The target is AtoC, a two-component system response regulator from Hyphomicrobiales.

Target sequence: MACILVVDDIPGVRKSIAAGLKRLGHEVLEAGNGREALDLATGRATDLVITDMLMPEMDGVDLIDLLNEAPGKTPRILAMSGGGTFVTSQDALTVARQNADAVLEKPFDTVELCDAVQSLLEKGAT

Starting minibinder sequence: SPKSSRELNRDFRRRDGPEERRLKELFEKGFNEYAKKHGVSPEEVTTDILWELWKLAEEELKAQ

Predicted complex (target, then binder):
Amino acid sequence: MACILVVDDIPGVRKSIAAGLKRLGHEVLEAGNGREALDLATGRATDLVITDMLMPEMDGVDLIDLLNEAPGKTPRILAMSGGGTFVTSQDALTVARQNADAVLEKPFDTVELCDAVQSLLEKGAT
Amino acid sequence: SPKSSRELNRDFRRRDGPEERRLKELFEKGFNEYAKKHGVSPEEVTTDILWELWKLAEEELKAQ
């Protein structure tokens, strides 16, 4: 199948998503912050990165920028977007769409997650 | 002139704050309590339950 990196600073969210993807037969790596994610993605061949956009230290934009600058093949990017109270949903969605190959808006169920992942792995290969 | 992608990205990063951090803390507490109460590992919590716990954390934050 594929190697997928799940990045979220909330352990429960990260582990729940990772478990679902492992059930589909993917190899799944987990990172709790953007720096850890960058280290993992540059140290291993990663097909897809699923990342939250709002993280306290290195946000999703920073991570995506650095992944694009890293040597080697750039993984596909699936952004998870959900409104913070004061960053407008439009700004967050605009930033996610400008930087990622696809966006999952929170809340999403398991079917939506699996469909988005499968679509990116199948249609993003070029 | 219109904001560039770089300028919009900069503004986006400056919107995180202590309220979101507090929400995440409340969620993590509720998530751990749920897992302990039901005898399940974090991997056994489905996304449906995950977002219900998130809603409960949002309500608790508003009550403070």

All structures and outcomes here are computed predictions, judged from interface scores and not measured by experiment.

Trial 1 makes the substitution R13Q in the binder's first helix, and the score is level with that of the starting design. R13 lies against target D59 and forms salt bridges with D59 and D62. Glutamine gives up the charge pairs, but hydrogen-bonds to the backbone of target M53 and rests on L54 and D59, which may compensate. The starting design remains the current lead.

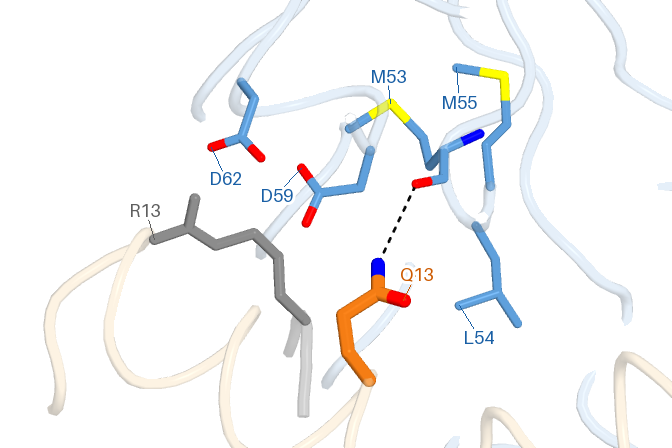
R13Q, with the old side chain in gray, the new one in orange, and target M53, L54, M55, D59 and D62 in blue. The close-ups each come from a single predicted structure, whose polar contacts are dashed; only those that persist from model to model count as bonds in the text.

Trial 2, E28Q in helix 1, leaves the score essentially unchanged. The glutamate only grazes target P11, and the glutamine is similarly loose beside I10, P11 and G12. With no salt bridge at this position, removing the charge probably costs little.

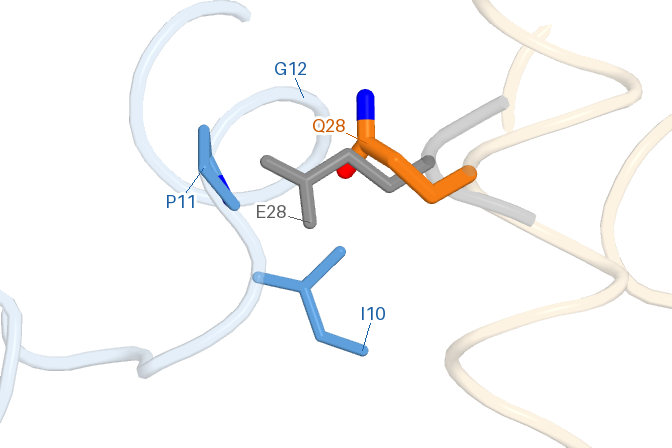
E28Q beside target I10, P11 and G12.

In trial 3, S5L near the start of helix 1 is neither superior nor inferior by the score. The serine's hydrogen bond to target Q98 gives way to leucine packing against the same residue, apparently an even exchange of polar for nonpolar contact.

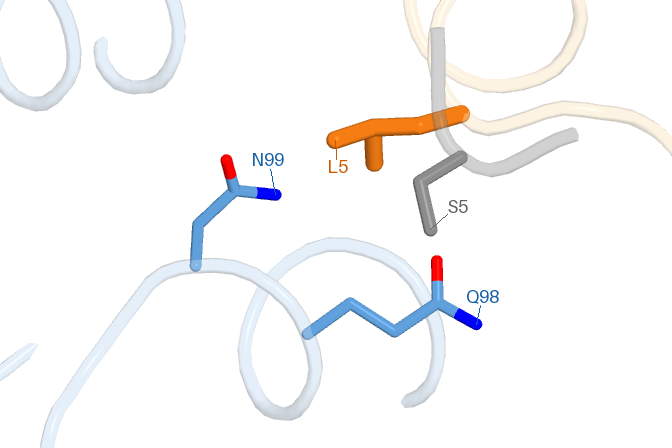
S5L with target Q98 and N99.

Trial 4 reverses a helix 1 charge with E20K and scores on a par with the current lead. Like the glutamate, lysine touches target L54, and it adds salt bridges to D9 and D52 and a hydrogen bond to the L54 backbone. A positive charge suits this acidic patch, but binder L8, F12 and R13 each lose some packing, which may offset the gain.

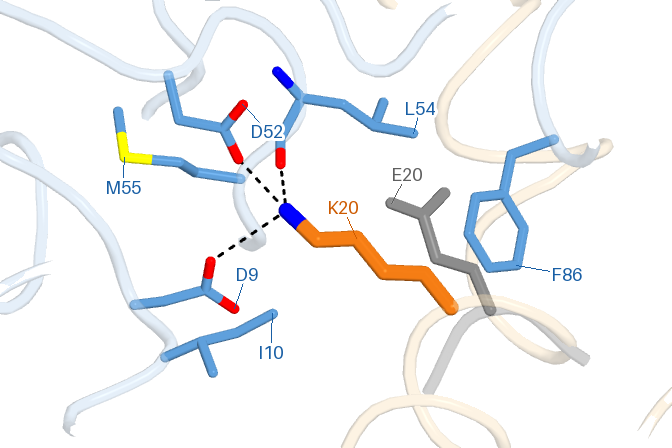
E20K among target D9, I10, D52, L54, M55 and F86.

Trial 5 shortens a helix 1 side chain with E19D, for an equivalent score. E19 merely brushes target F86 and the aspartate makes no lasting contact, so there seems to be little to lose.

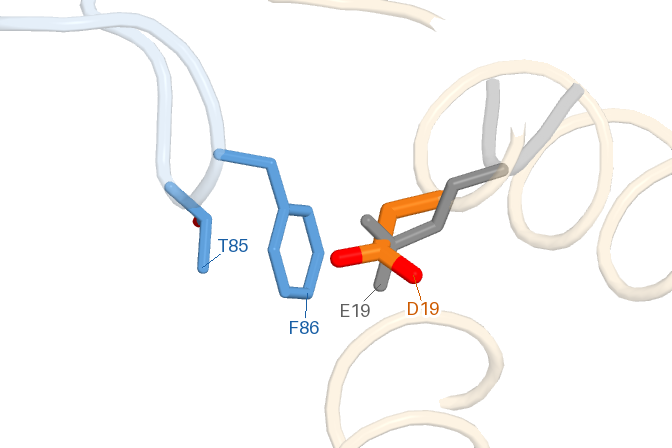
E19D near target T85 and F86.

In trial 6, R15N in helix 1 ties with the current lead. Neither arginine nor asparagine engages the target consistently in this pose, which fits the indifference to length and charge.

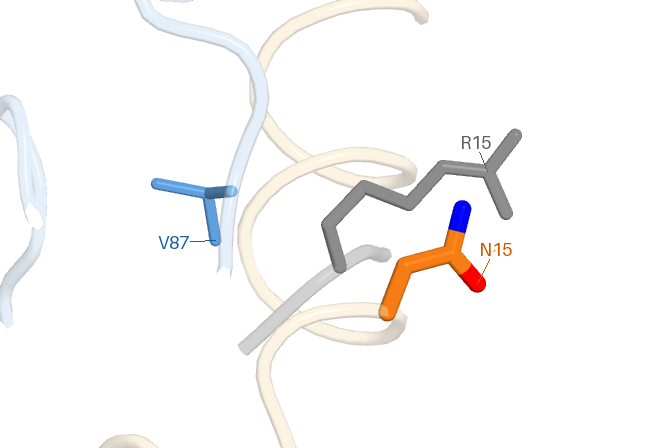
R15N shown with target V87.

Trial 7 trims helix 1 with L8A, and the score hardly moves. Leucine rests on T94 and V95 of a target helix, whereas alanine only skims Q98. The hydrogen bond from binder S5 to target Q98 and the salt bridge from binder R13 to target D59 also go, suggesting that these contacts contribute little here.

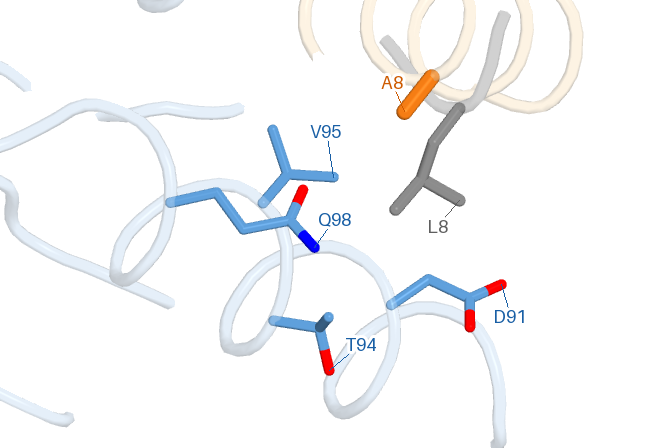
L8A facing target D91, T94, V95 and Q98.

Trial 8, R13Y, is comparable to the current lead by the score. The aromatic ring trades the arginine's salt bridges with target D59 and D62 for hydrophobic contact with V61 and V95. Binder R10 takes over the pairing with target D62, perhaps cushioning the loss.

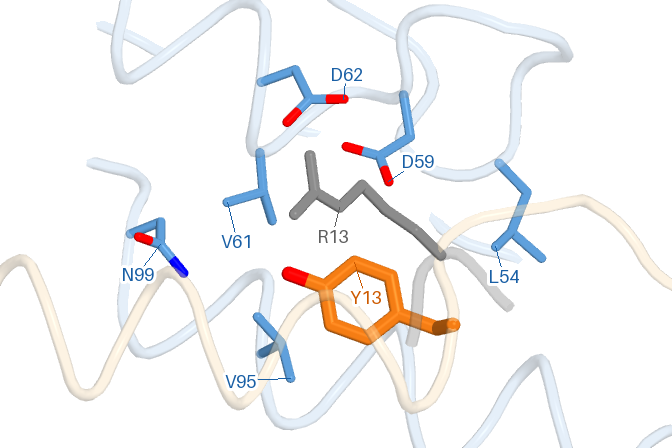
R13Y among target L54, D59, V61, D62 and V95.

Trial 9 places T47H in helix 2, with no appreciable change in score. Threonine hydrogen-bonds to the side chain and backbone of target T110. Histidine bonds instead to the F108 backbone and lies along F108, D109 and T110, so this pose appears to have room for the ring.

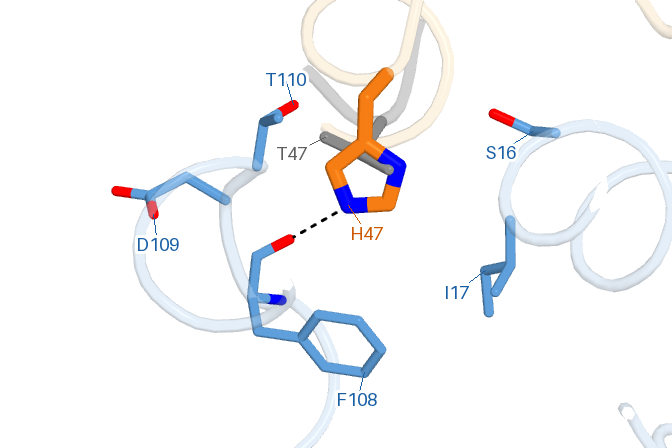
T47H with target S16, I17, F108, D109 and T110.

In trial 10, F12Y adds a hydroxyl in helix 1 and scores about the same as the current lead. F12 sits among target L54, V87, A92 and V95, while tyrosine holds no stable contact, and binder S5 and L8 lose theirs too. The hydroxyl may be unwelcome in that nonpolar patch, but the contacts do not explain why the score holds.

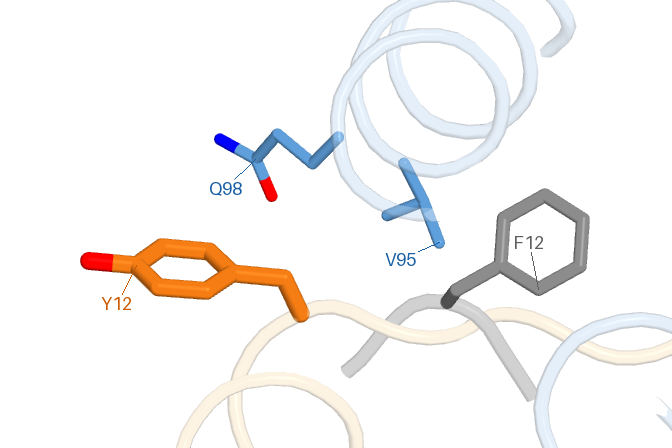
F12Y near target V95 and Q98, with the old binder laid onto the new pose.

Trial 11, L50T in helix 2, is inferior by the score. Leucine makes hydrophobic contact with V13 on a target helix. The variant cannot be placed reliably on the target, so its contacts are unknown, though a shorter, more polar side chain plausibly covers V13 less well. The starting design is still the current lead.

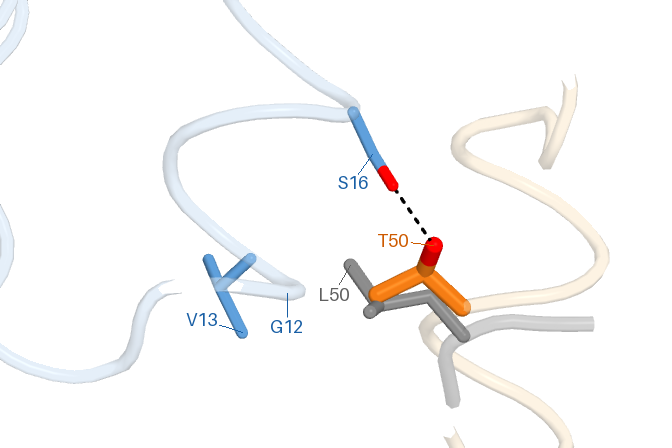
L50T beside target G12, V13 and S16.

Trial 12 introduces W51A in helix 2, and the variant is far superior by the score. Tryptophan lies across the target loop of K106, P107 and F108 and hydrogen-bonds to the F108 backbone, while alanine scarcely reaches P107 and F108. The binder shifts its pose: its E28 meets target I10, its E43 backbone bonds to target R23, and its T47 settles against target F108, while its S5 and L8 lose contacts. The bulky indole may have been holding the binder away from a better overall fit, despite its own interactions. W51A is carried forward as the current lead.

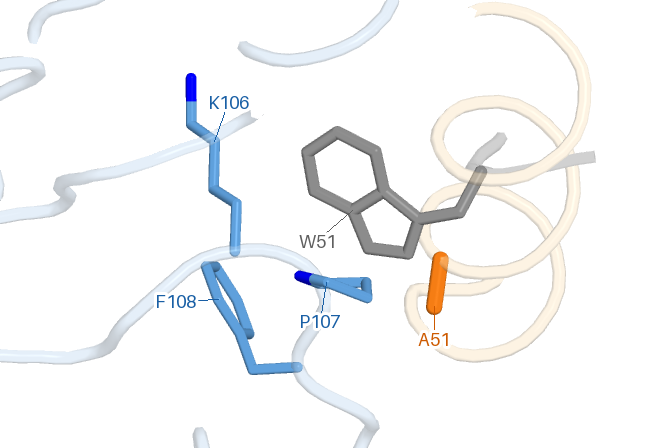
W51A at target K106, P107 and F108.

Trial 13 adds T47V to that design and matches its score. T47 now rests against target F108, D109 and T110. Valine, similar in shape but without the hydroxyl, keeps those contacts and adds I17, suggesting that fit matters more here than hydrogen bonding. Threonine is retained.

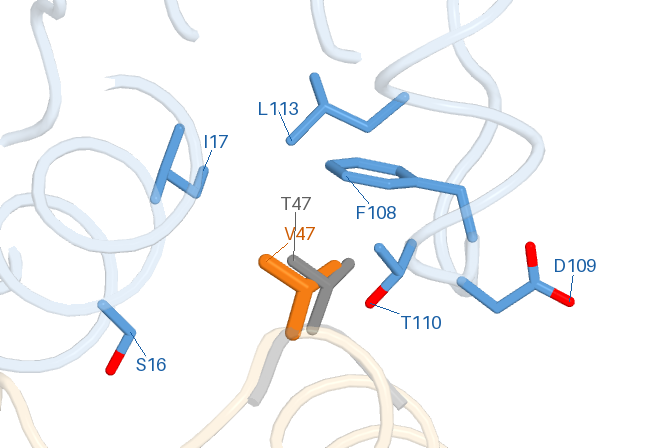
T47V among target I17, F108, D109, T110 and L113.

With R21M in helix 1, trial 14 is superior to the current lead by the score. Arginine has no persistent partner, whereas methionine reaches target L54, and its flexible, nonpolar chain probably suits that loop leucine. The pose shifts again, bringing binder S5, L8 and N9 to target N99, V95 and D59, respectively, so the benefit may not be purely local. R21M/W51A becomes the current lead.

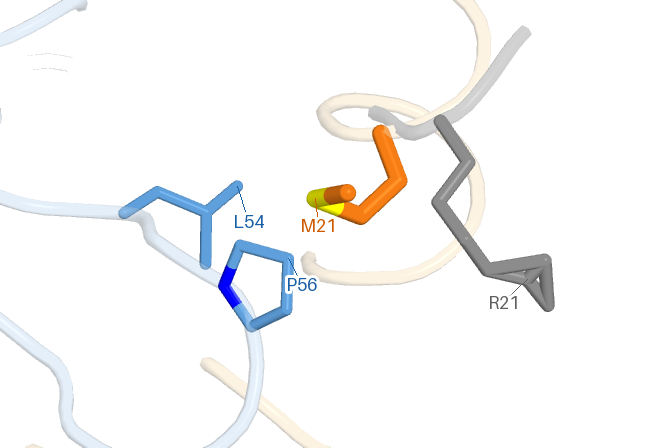
R21M beside target L54 and P56.

Trial 15 tests T47H on this background, where it is far inferior by the score. Histidine keeps the threonine's contacts with target F108, D109 and T110 and adds I17, but binder E43 loses its packing against target K15 and its backbone hydrogen bond to R23. Since the same substitution is neutral in trial 9, the shifted pose may leave less room for a ring, so that fitting it disturbs the neighboring binder loop. T47 stays.

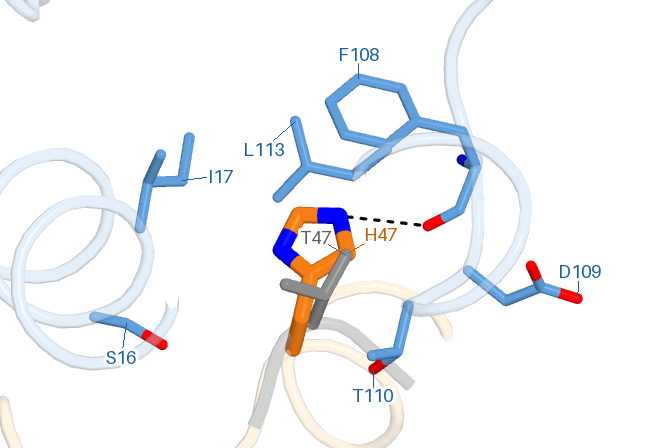
T47H among target S16, I17, F108, D109, T110 and L113.

In trial 16, E28D in helix 1 scores evenly with the current lead. Both acids touch target I10, so the shorter one evidently still reaches. Binder P42 loses contact with target G12 at no clear cost, and the substitution is not kept.

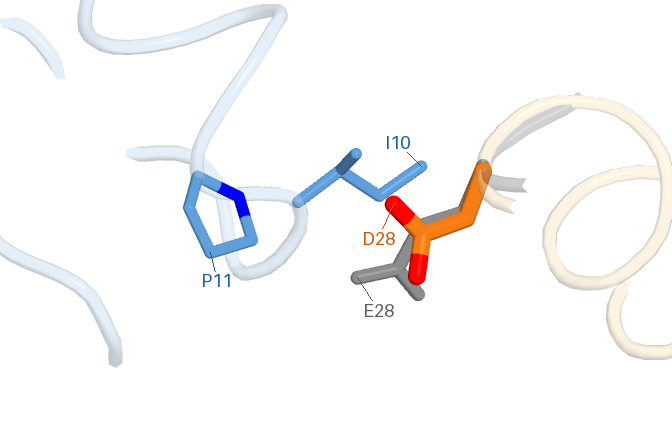
E28D next to target I10 and P11.

Trial 17, D48N in helix 2, makes no real difference to the score. The aspartate hydrogen-bonds to target T110 but sits close to the like charge of D109. Asparagine removes that charge and still bonds to the side chain and backbone of T110. Any repulsion is probably mild, and the current lead keeps D48.

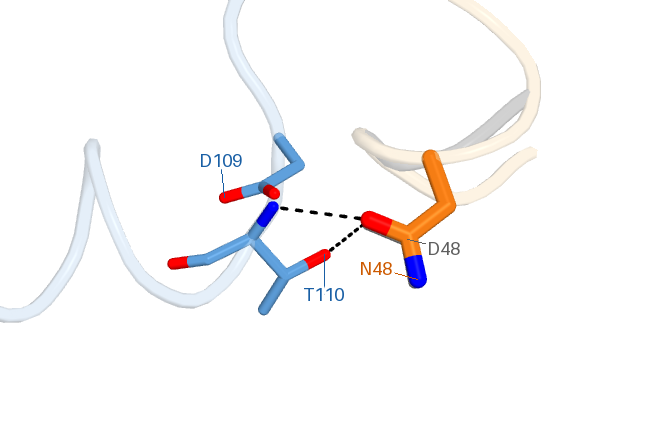
D48N with target D109 and T110.

Trial 18 puts N9W into helix 1 and proves superior by the score. Asparagine hydrogen-bonds to target D59 and touches V61 and V95. Tryptophan preserves these interactions and extends over M53, L54 and A92, although binder F12 and L61 lose contact with target D91 and V87, respectively. The indole likely suits this site because it covers a broad nonpolar surface while still donating a hydrogen bond. N9W is carried forward.

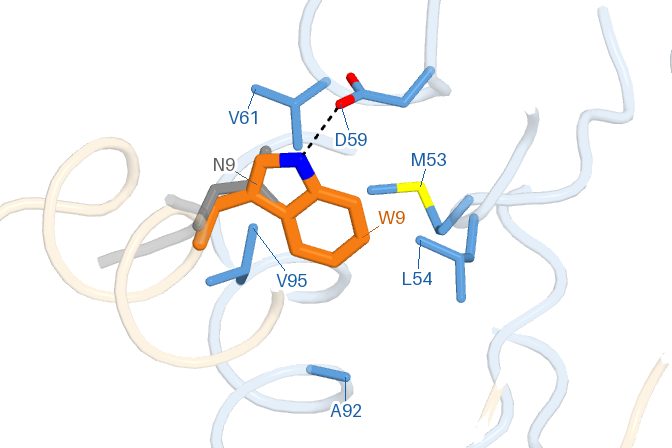
N9W among target M53, L54, D59, V61, A92 and V95.

The best design overall is N9W/R21M/W51A, which is far superior to the start by the score and has a confidently predicted interface.

Final sequence: SPKSSRELWRDFRRRDGPEEMRLKELFEKGFNEYAKKHGVSPEEVTTDILAELWKLAEEELKAQ

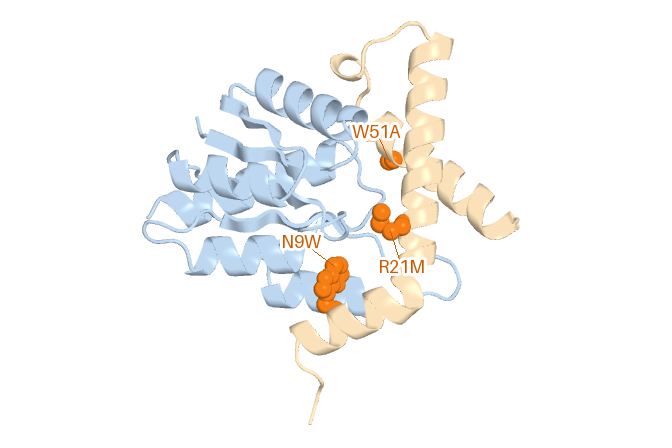
The final complex, with the target in pale blue, the binder in pale orange and the side chains that differ from the start as orange spheres.

The predictions favor a binder that covers the nonpolar surface around target L54 with its first helix. Position 9 does well with a large aromatic that can also hydrogen-bond to target D59, and position 21 with a flexible hydrophobic chain over target L54 and P56. Basic binder residues line this region in the final model: K24 pairs with target D9 and D52, R6 with D62 and D65, R13 with D59, and R15 with D91. Extra salt bridges alone need not help, however, since adding them at position 20 or removing them at position 13 leaves the starting score about the same.

Around target I10, V13 and I17, the modelled interface uses hydrophobic binder residues F27 and L50. Only L50 is tested, and leucine is preferred to the smaller, polar threonine. Facing the target stretch from K106 to T110, the predictions favor alanine at binder position 51 and a compact threonine or valine at 47. The choices to avoid there are tryptophan at 51 and, once the binder has shifted its pose, histidine at 47, even though both make more local contact than the smaller residues.